Q: Which surface of the DUF1905 domain-containing protein from Actinomycetes does this minibinder cover?

Target: MYSFTARVWEHEGAGAWHFLSVPEAVADEIEEKYGHRTTGFGAVKVRVRIGGSRWSTSLFPDKGRGTYVLPVKKAVRTAEGLADGSTAAVELEVAM

Starting binder: SAEEEIEEFLEILLEDVGTSSKEVIRSALALLFEMFWDNFDDGDEDAEEFEEVMDKLYDKYVKQ

Backbone model:
Amino acid sequence: MYSFTARVWEHEGAGAWHFLSVPEAVADEIEEKYGHRTTGFGAVKVRVRIGGSRWSTSLFPDKGRGTYVLPVKKAVRTAEGLADGSTAAVELEVAM
Amino acid sequence: SAEEEIEEFLEILLEDVGTSSKEVIRSALALLFEMFWDNFDDGDEDAEEFEEVMDKLYDKYVKQ
């Protein structure tokens, strides 16, 4: 179980998808503990809580930033009042 | 497999929007390409595999 805060950002493009970046220290811990167990391109399956919203998704590796990005789907954004620039308090459990 | 992993990412993005029209799928694939392409060094064999997977998925879901 990992707990952190992160800023939500909207990806530039047509789809209006939103993400948050896992802080570098947390990303390093996840990579150290689980990185050798990933295959392909490094997806890490997770269960996530923000506020009252709980759901399952995957972390997308972002090696350019040295971290992972977490997709924040529209249903969660609507329920929790999140938008580009919002800060979210995240609880995250690796589900591998 | 690498293809299945990328398809899982695609499914996550499509679930967010709630539709899987060709336009939405194209946009999601463009996002995945942009996000992952910078993860590879020049000459990385994984980059070649990634390109092959992305081409295959584009053909499968968009090019019809």
């Amino acid at each position: 179980m990992y707990s952190f805060t992160a800023r939500v950002w909207e990806h530039e493009g047509a789809g209006a998808w939103h993400f948050l970046s896992v802080p570098e220290a947390v990303a390093d811990e996840i990579e150290e503990k689980y990185g050798h167990r990933t295959t392909g391109f490094g997806a890490v399956k997770v269960r996530v809580r923000i506020g009252g919203s709980r759901w399952s998704t995957s972390l997308f590796p972002d090696k350019g930033r040295g971290t992972y990005v977490l997709p924040v789907k529209k249903a969660v954004r609507t329920a929790e009042g999140l938008a580009d620039g919002s800060t979210a308090a995240v609880e995250l459990e690796v589900a591998m | 497999s690498a293809e299945e992993e990328i398809e899982e990412f695609l499914e996550i993005l499509l679930e967010d929007v709630g539709t899987s029209s060709k336009e939405v799928i194209r946009s999601a694939l463009a996002l995945l390409f942009e996000m992952f392409w910078d993860n590879f060094d020049d000459g990385d064999e994984d980059a070649e595999e990634f390109e092959e997977v992305m081409d295959k998925l584009y053909d499968k879901y968009v090019k019809q």

A: It covers a strand surface bearing the target's F19 and F60, flanked by loops carrying W17 and F41. The binder's first two helices make most of the contacts, and its third reaches the target's F41. Every structure and outcome here is computed, with no binding measured.

Q: What happens to a candidate with the binder swaps D16M and L31Q?

A: D16 forms a salt bridge with the target's R77 and touches W17, K73 and K74, while L31 lies against the target's H11, W17 and F19. The candidate ranks lower than the parent sequence, meaning the best design up to this point. The binder docks differently, with M16 near the target's F19 and D62 and Q31 by A43. A polar amide may suit leucine's aromatic surroundings poorly.

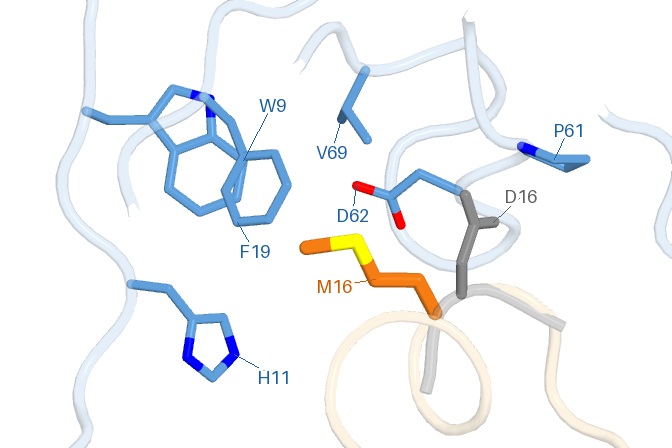
D16M near the target's W9, F19 and D62, with the old binder laid onto the new pose, the old side chain gray, the new orange and target residues blue. Only one of the repeated predictions is pictured each time, with dashes for its possible hydrogen bonds; the text counts only contacts that most of the models share.

Q: And E5F with F50Y?

A: E5 hydrogen-bonds to the target's backbone from F41 to A43, and F50 rests against F41. The pair is predicted to be harmless but no improvement, and is dropped. F5 reaches the target's F60 and P61, while Y50 only grazes F41. New nonpolar contact may offset the lost hydrogen bonds.

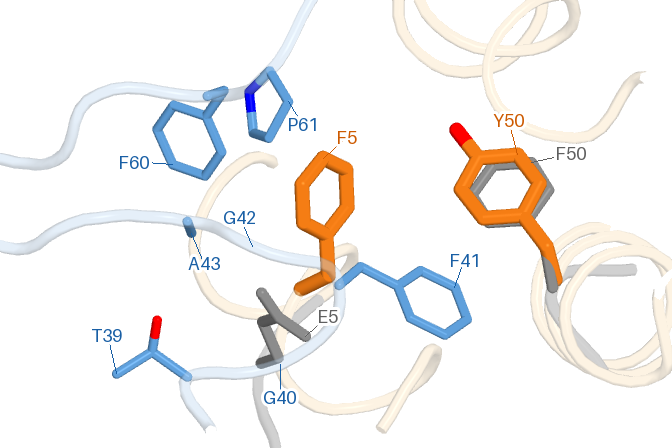
E5F and F50Y beside the target's F41, F60 and P61.

Q: What about E5A and I6V?

A: E5 holds that same backbone, and I6 touches the target's F41. The ranking hardly moves, so the parent sequence stays. A5 meets the target's T39 and V6 still reaches F41, suggesting that the glutamate's hydrogen bonds are dispensable.

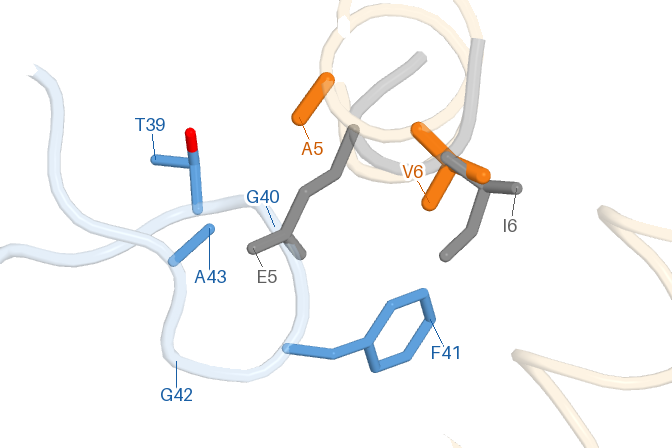
E5A and I6V near the target's T39 and F41.

Q: How do V17Q and M35L fare?

A: The binder's V17 touches the target's W17, and M35 lies against the target's F19, F60 and V69. This candidate ranks higher and becomes the parent sequence. Q17 keeps the tryptophan contact and hydrogen-bonds to the backbone of the target's G15, while L35 sits against F19. An amide suits exposed loop backbone, though either swap could be responsible.

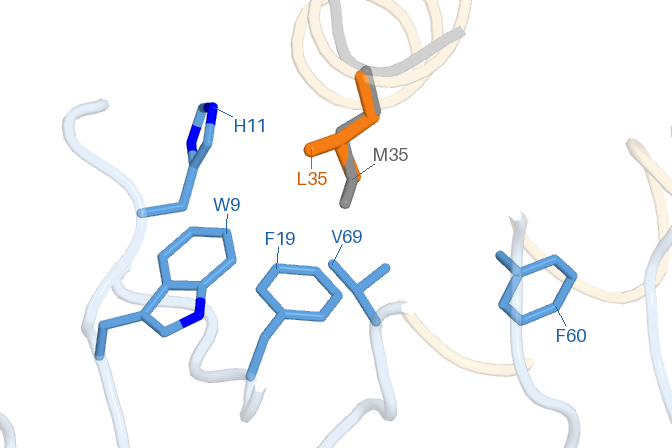
M35L among the target's F19, F60 and V69.

Q: What do E15D and E34S do?

A: E15 has no lasting target contact, and E34 hydrogen-bonds to the target's H11. The calculation is indifferent, and neither is kept. D15 is also out of contact, while serine's hydroxyl preserves the histidine bond, which may explain the tie.

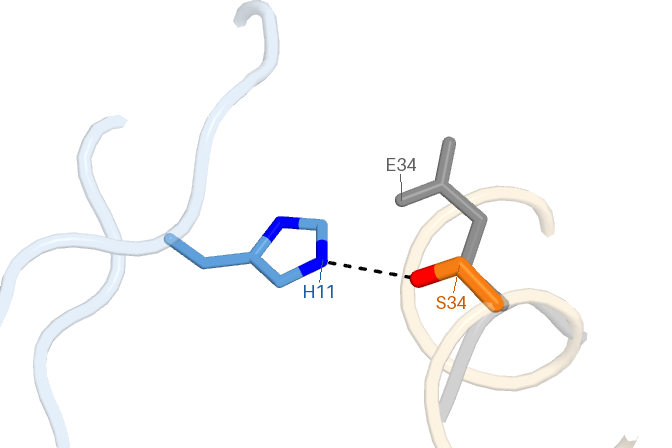
E34S beside the target's H11.

Q: And F36W with D46L?

A: F36 contacts the target's F41 and F60, and D46 brushes F41. The pair is predicted to be harmful. W36 adds a hydrogen bond to the backbone of the target's P61, and L46 meets F41, but the binder's N39 loses its backbone bonds to the target's P61 and K63. The larger ring may displace it.

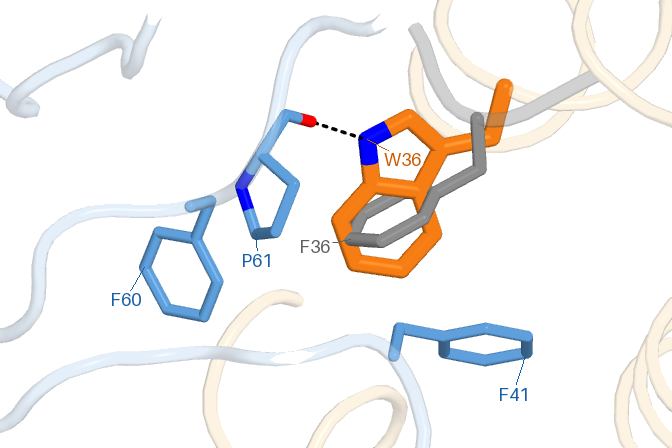
F36W with the target's F41, F60 and P61.

Q: What comes of D16A and S27E?

A: D16 still pairs with the target's R77 and touches W17, K73 and K74; S27 touches the target's W17. The calculation strongly favors this candidate, making it the parent sequence. A16 gives up the salt bridge but touches the target's K73 and bonds backbone to backbone with K74. E27 spans the target's A14 and W17. A small residue at 16 may let the helix settle closer, or the longer one at 27 may cover the loop better.

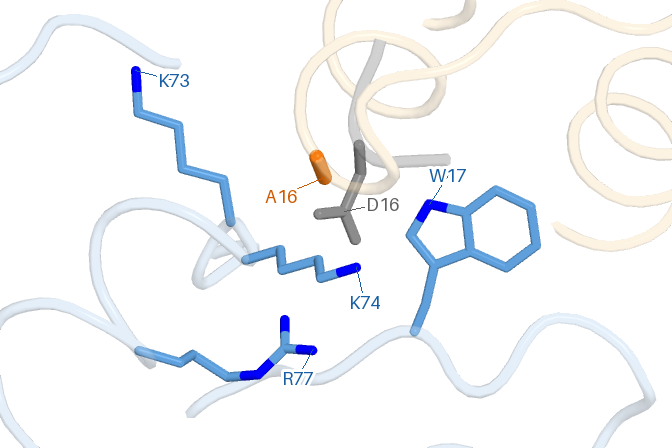
D16A near the target's W17, K73, K74 and R77.

Q: What about L13R and E34D?

A: L13 lies against the target's W17 and hydrogen-bonds to it through its own backbone; E34 bonds to the target's H11. The candidate ranks far lower, with no reliable placement of the binder. Putting a charge in leucine's nonpolar spot is a plausible cause, although the shorter acid may contribute.

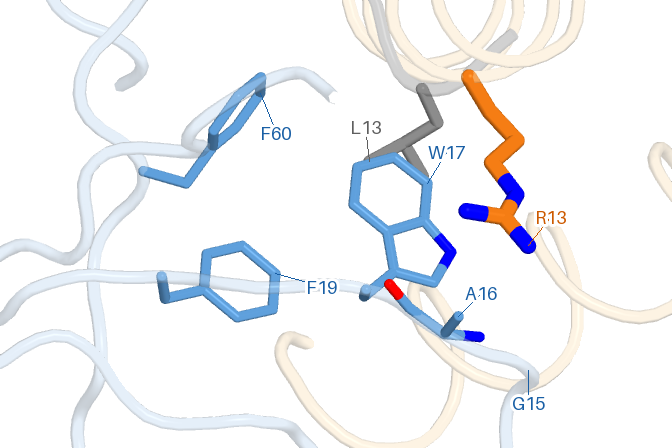
L13R near the target's W17, F19 and F60.

Q: And E15M with F50M?

A: In this parent sequence, E15 forms a salt bridge with the target's K73, and F50 touches the target's F41. The swaps are predicted to be very harmful, leaving the docking uncertain. Losing either the charge pair or the aromatic contact could be responsible.

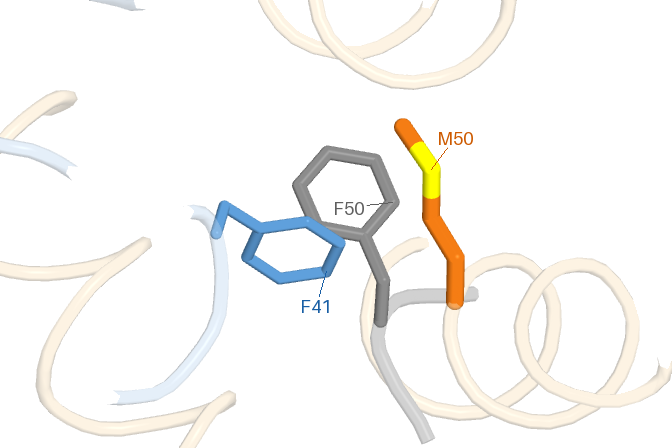
F50M beside the target's F41.

Q: How do E27Q and D46N compare?

A: E27 touches the target's A14 and W17, while D46 skims the target's G40 and F41. The pair is predicted to be helpful and is carried forward. Q27 keeps the same partners, and N46 rests against the target's G40. Both swaps remove negative charge while preserving shape, which may suit these uncharged loop residues.

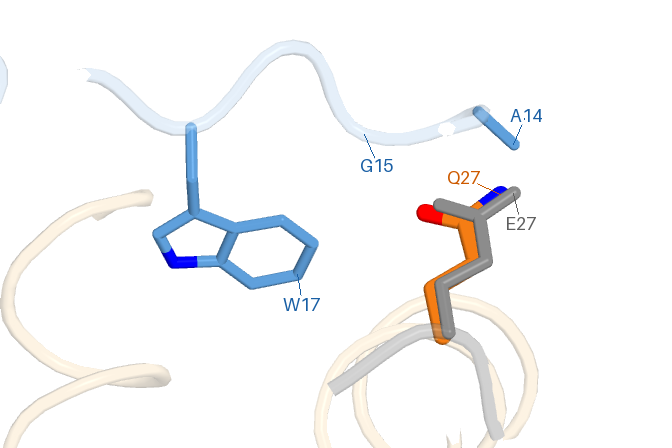
E27Q by the target's A14, G15 and W17.

Q: What happens with Q17E and E34S?

A: Q17 bonds to the backbone of the target's G15 and touches W17; E34 bonds to the target's H11. The calculation strongly disfavors the pair. The binder's E17 keeps the tryptophan contact but loses the backbone bond, and S34 scarcely reaches the histidine. Since E34S was tolerated earlier, suspicion falls on glutamate, which lacks glutamine's hydrogen-bond donor.

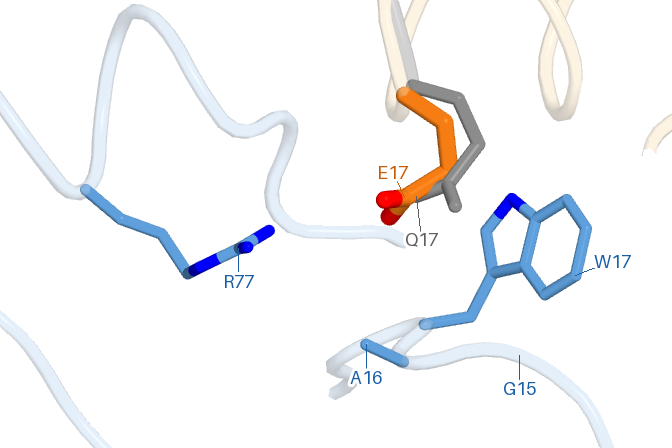
Q17E near the target's G15, W17 and R77.

Q: And Q17W with L35S?

A: Q17 holds the target's G15 and W17, and L35 now touches the target's F19 and F60. This candidate ranks much lower, and its position on the target is unresolved. Tryptophan may crowd the loop, while serine probably leaves the phenylalanines poorly covered.

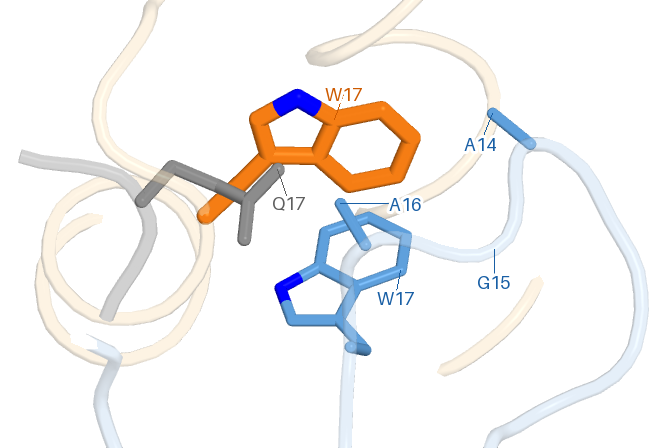
Q17W beside the target's A14, G15 and W17.

Q: What about E5D and N39E?

A: E5 now bonds to the target's T39 and touches F41. The binder's N39 bonds to the backbone of the target's P61 and K63. The predicted harm is large. D5 bonds to the target's backbone from F41 to A43. E39 bonds to the target's K63 and G64 but loses P61 and sits near D62, so repulsion between acids is a likely cause.

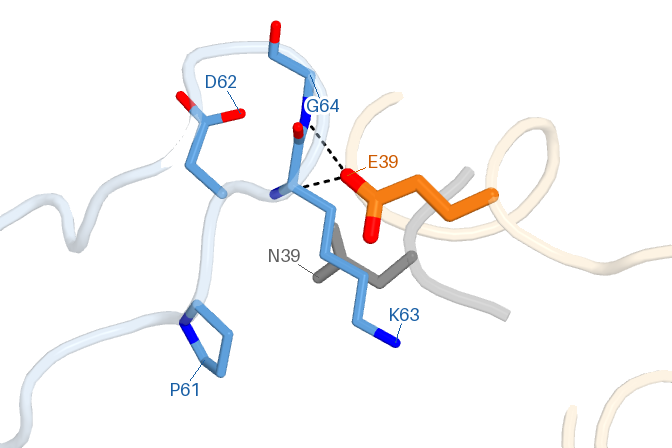
N39E along the target's P61, D62, K63 and G64.

Q: How do E5L and I12T fare?

A: E5 contacts the target's T39 and F41, and I12 nestles among the target's T57, S58, F60 and P71. They are heavily disfavored, and no dependable complex emerges. Position 5 accepted other nonpolar residues earlier, so the smaller, polar threonine is the likelier problem.

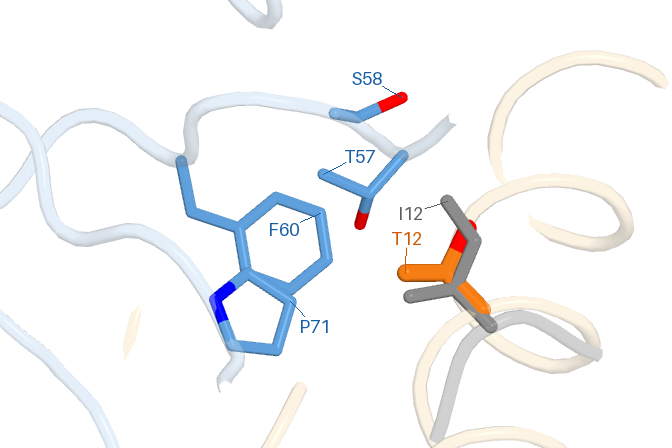
I12T among the target's T57, S58, F60 and P71.

Q: And A28G with F36L?

A: A28 touches the target's W17, and F36 meets the target's F41, F60 and P61. The ranking falls sharply. G28 hardly reaches the tryptophan, and L36 retains only the proline. Both swaps remove nonpolar surface, and glycine may also loosen the helix.

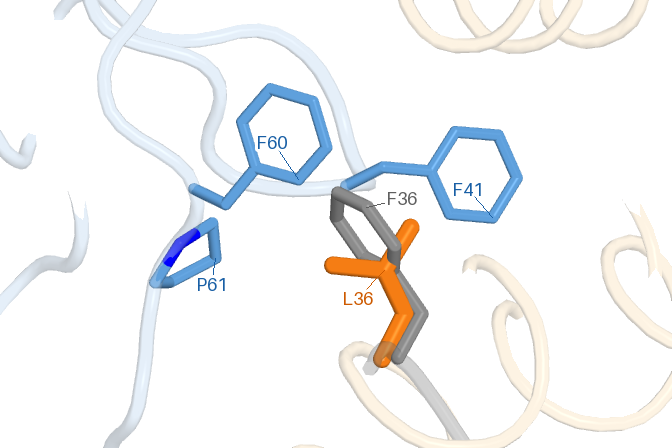
F36L near the target's F41, F60 and P61.

Q: What do E5H and Q27M do?

A: E5 touches the target's T39 and F41, and Q27 the target's A14 and W17. The pair is predicted to be harmless, without a gain, and is not kept. H5 meets the target's T39 and G40, while M27 adds G15 to glutamine's partners. A long, uncharged side chain seems sufficient at 27.

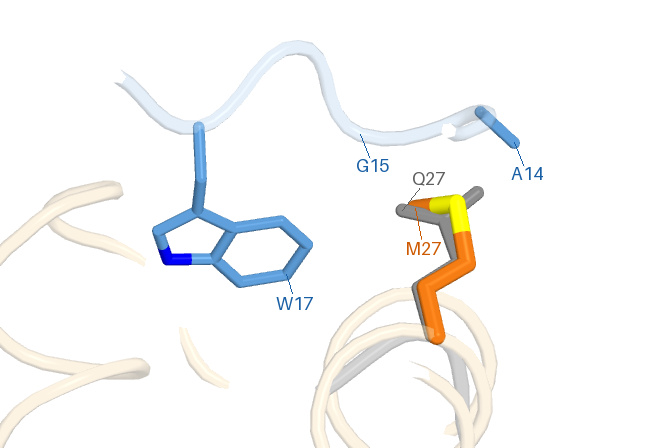
Q27M against the target's A14, G15 and W17.

Q: What about L13M and F36V?

A: L13 adjoins the target's W17, and F36 spans the target's F41, F60 and P61. This candidate ranks far below the parent sequence. M13 extends to the target's F19 and P71, but V36 keeps only F41, and the binder's A2 and F9 lose that residue. Valine may be too small to support this side of the interface.

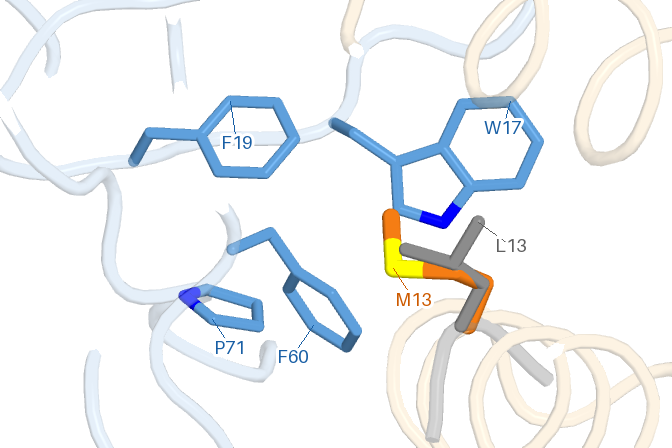
L13M among the target's W17, F19, F60 and P71.

Q: And L13V with Q17R?

A: Both L13 and Q17 touch the target's W17, and Q17 also bonds to its G15. The calculation strongly disfavors the swaps and cannot place the binder with certainty. Valine is shorter and less suited to a helix, and arginine adds bulk and charge; either could upset the fit.

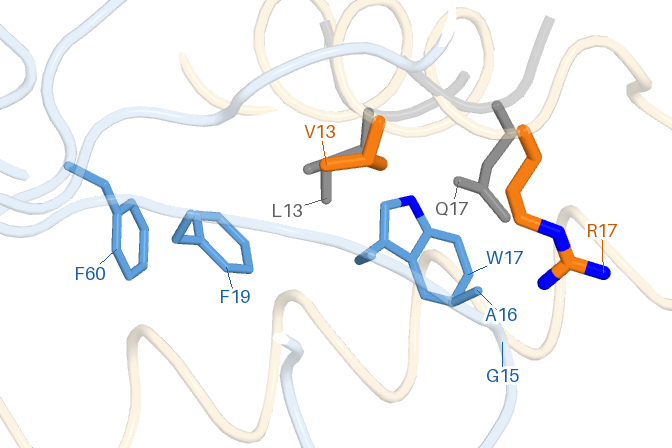
Q17R and L13V around the target's G15, W17 and F19.

Q: What comes of Q27N and L31M?

A: Q27 touches the target's A14 and W17, and L31 the target's H11, W17 and F19. The pair is predicted to be very harmful. Both new residues keep those partners, although the binder's V24 loses the target's W17. The contacts do not explain so large a drop.

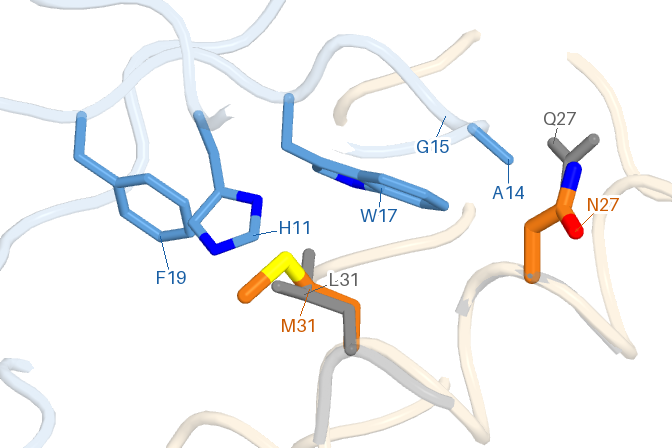
L31M and Q27N near the target's H11, A14, W17 and F19.

Q: Which design is best overall?

A: The one carrying D16A, V17Q, S27Q, M35L and D46N, which ranks far higher than the start and has a confidently predicted interface.

Final binder: SAEEEIEEFLEILLEAQGTSSKEVIRQALALLFELFWDNFDDGDENAEEFEEVMDKLYDKYVKQ

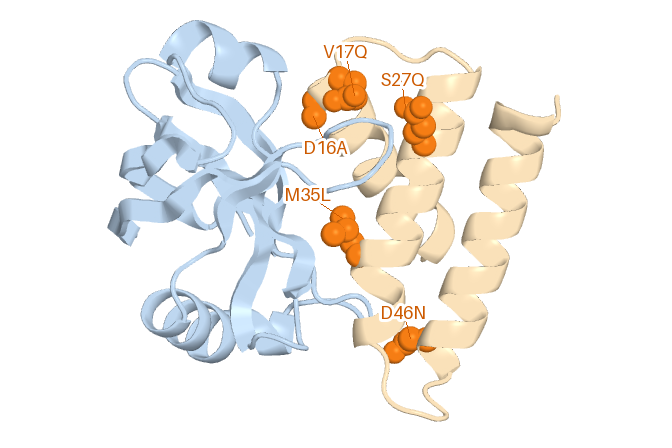
The whole final complex, with the target pale blue, the binder pale orange and side chains that differ from the start as orange spheres.

Q: What does this target want from a binder?

A: The predictions favor nonpolar cover for the target's W17, F19, F41 and F60, supplied by the binder's F9, I12, L13, A28, L31, L35, F36 and F50. Around that core they favor alanine at binder position 16, glutamine at 17 and asparagine at 39 for hydrogen bonds to target backbone, a long uncharged side chain at 27, asparagine at 46, and E15 facing the target's K73. Binder position 5 appears tolerant.

They disfavor candidates that shrink the core residues or make them polar, enlarge F36, put charge or bulk at binder position 17, or place an acid beside the target's D62. Because the swaps come in pairs, each single-position preference remains an inference.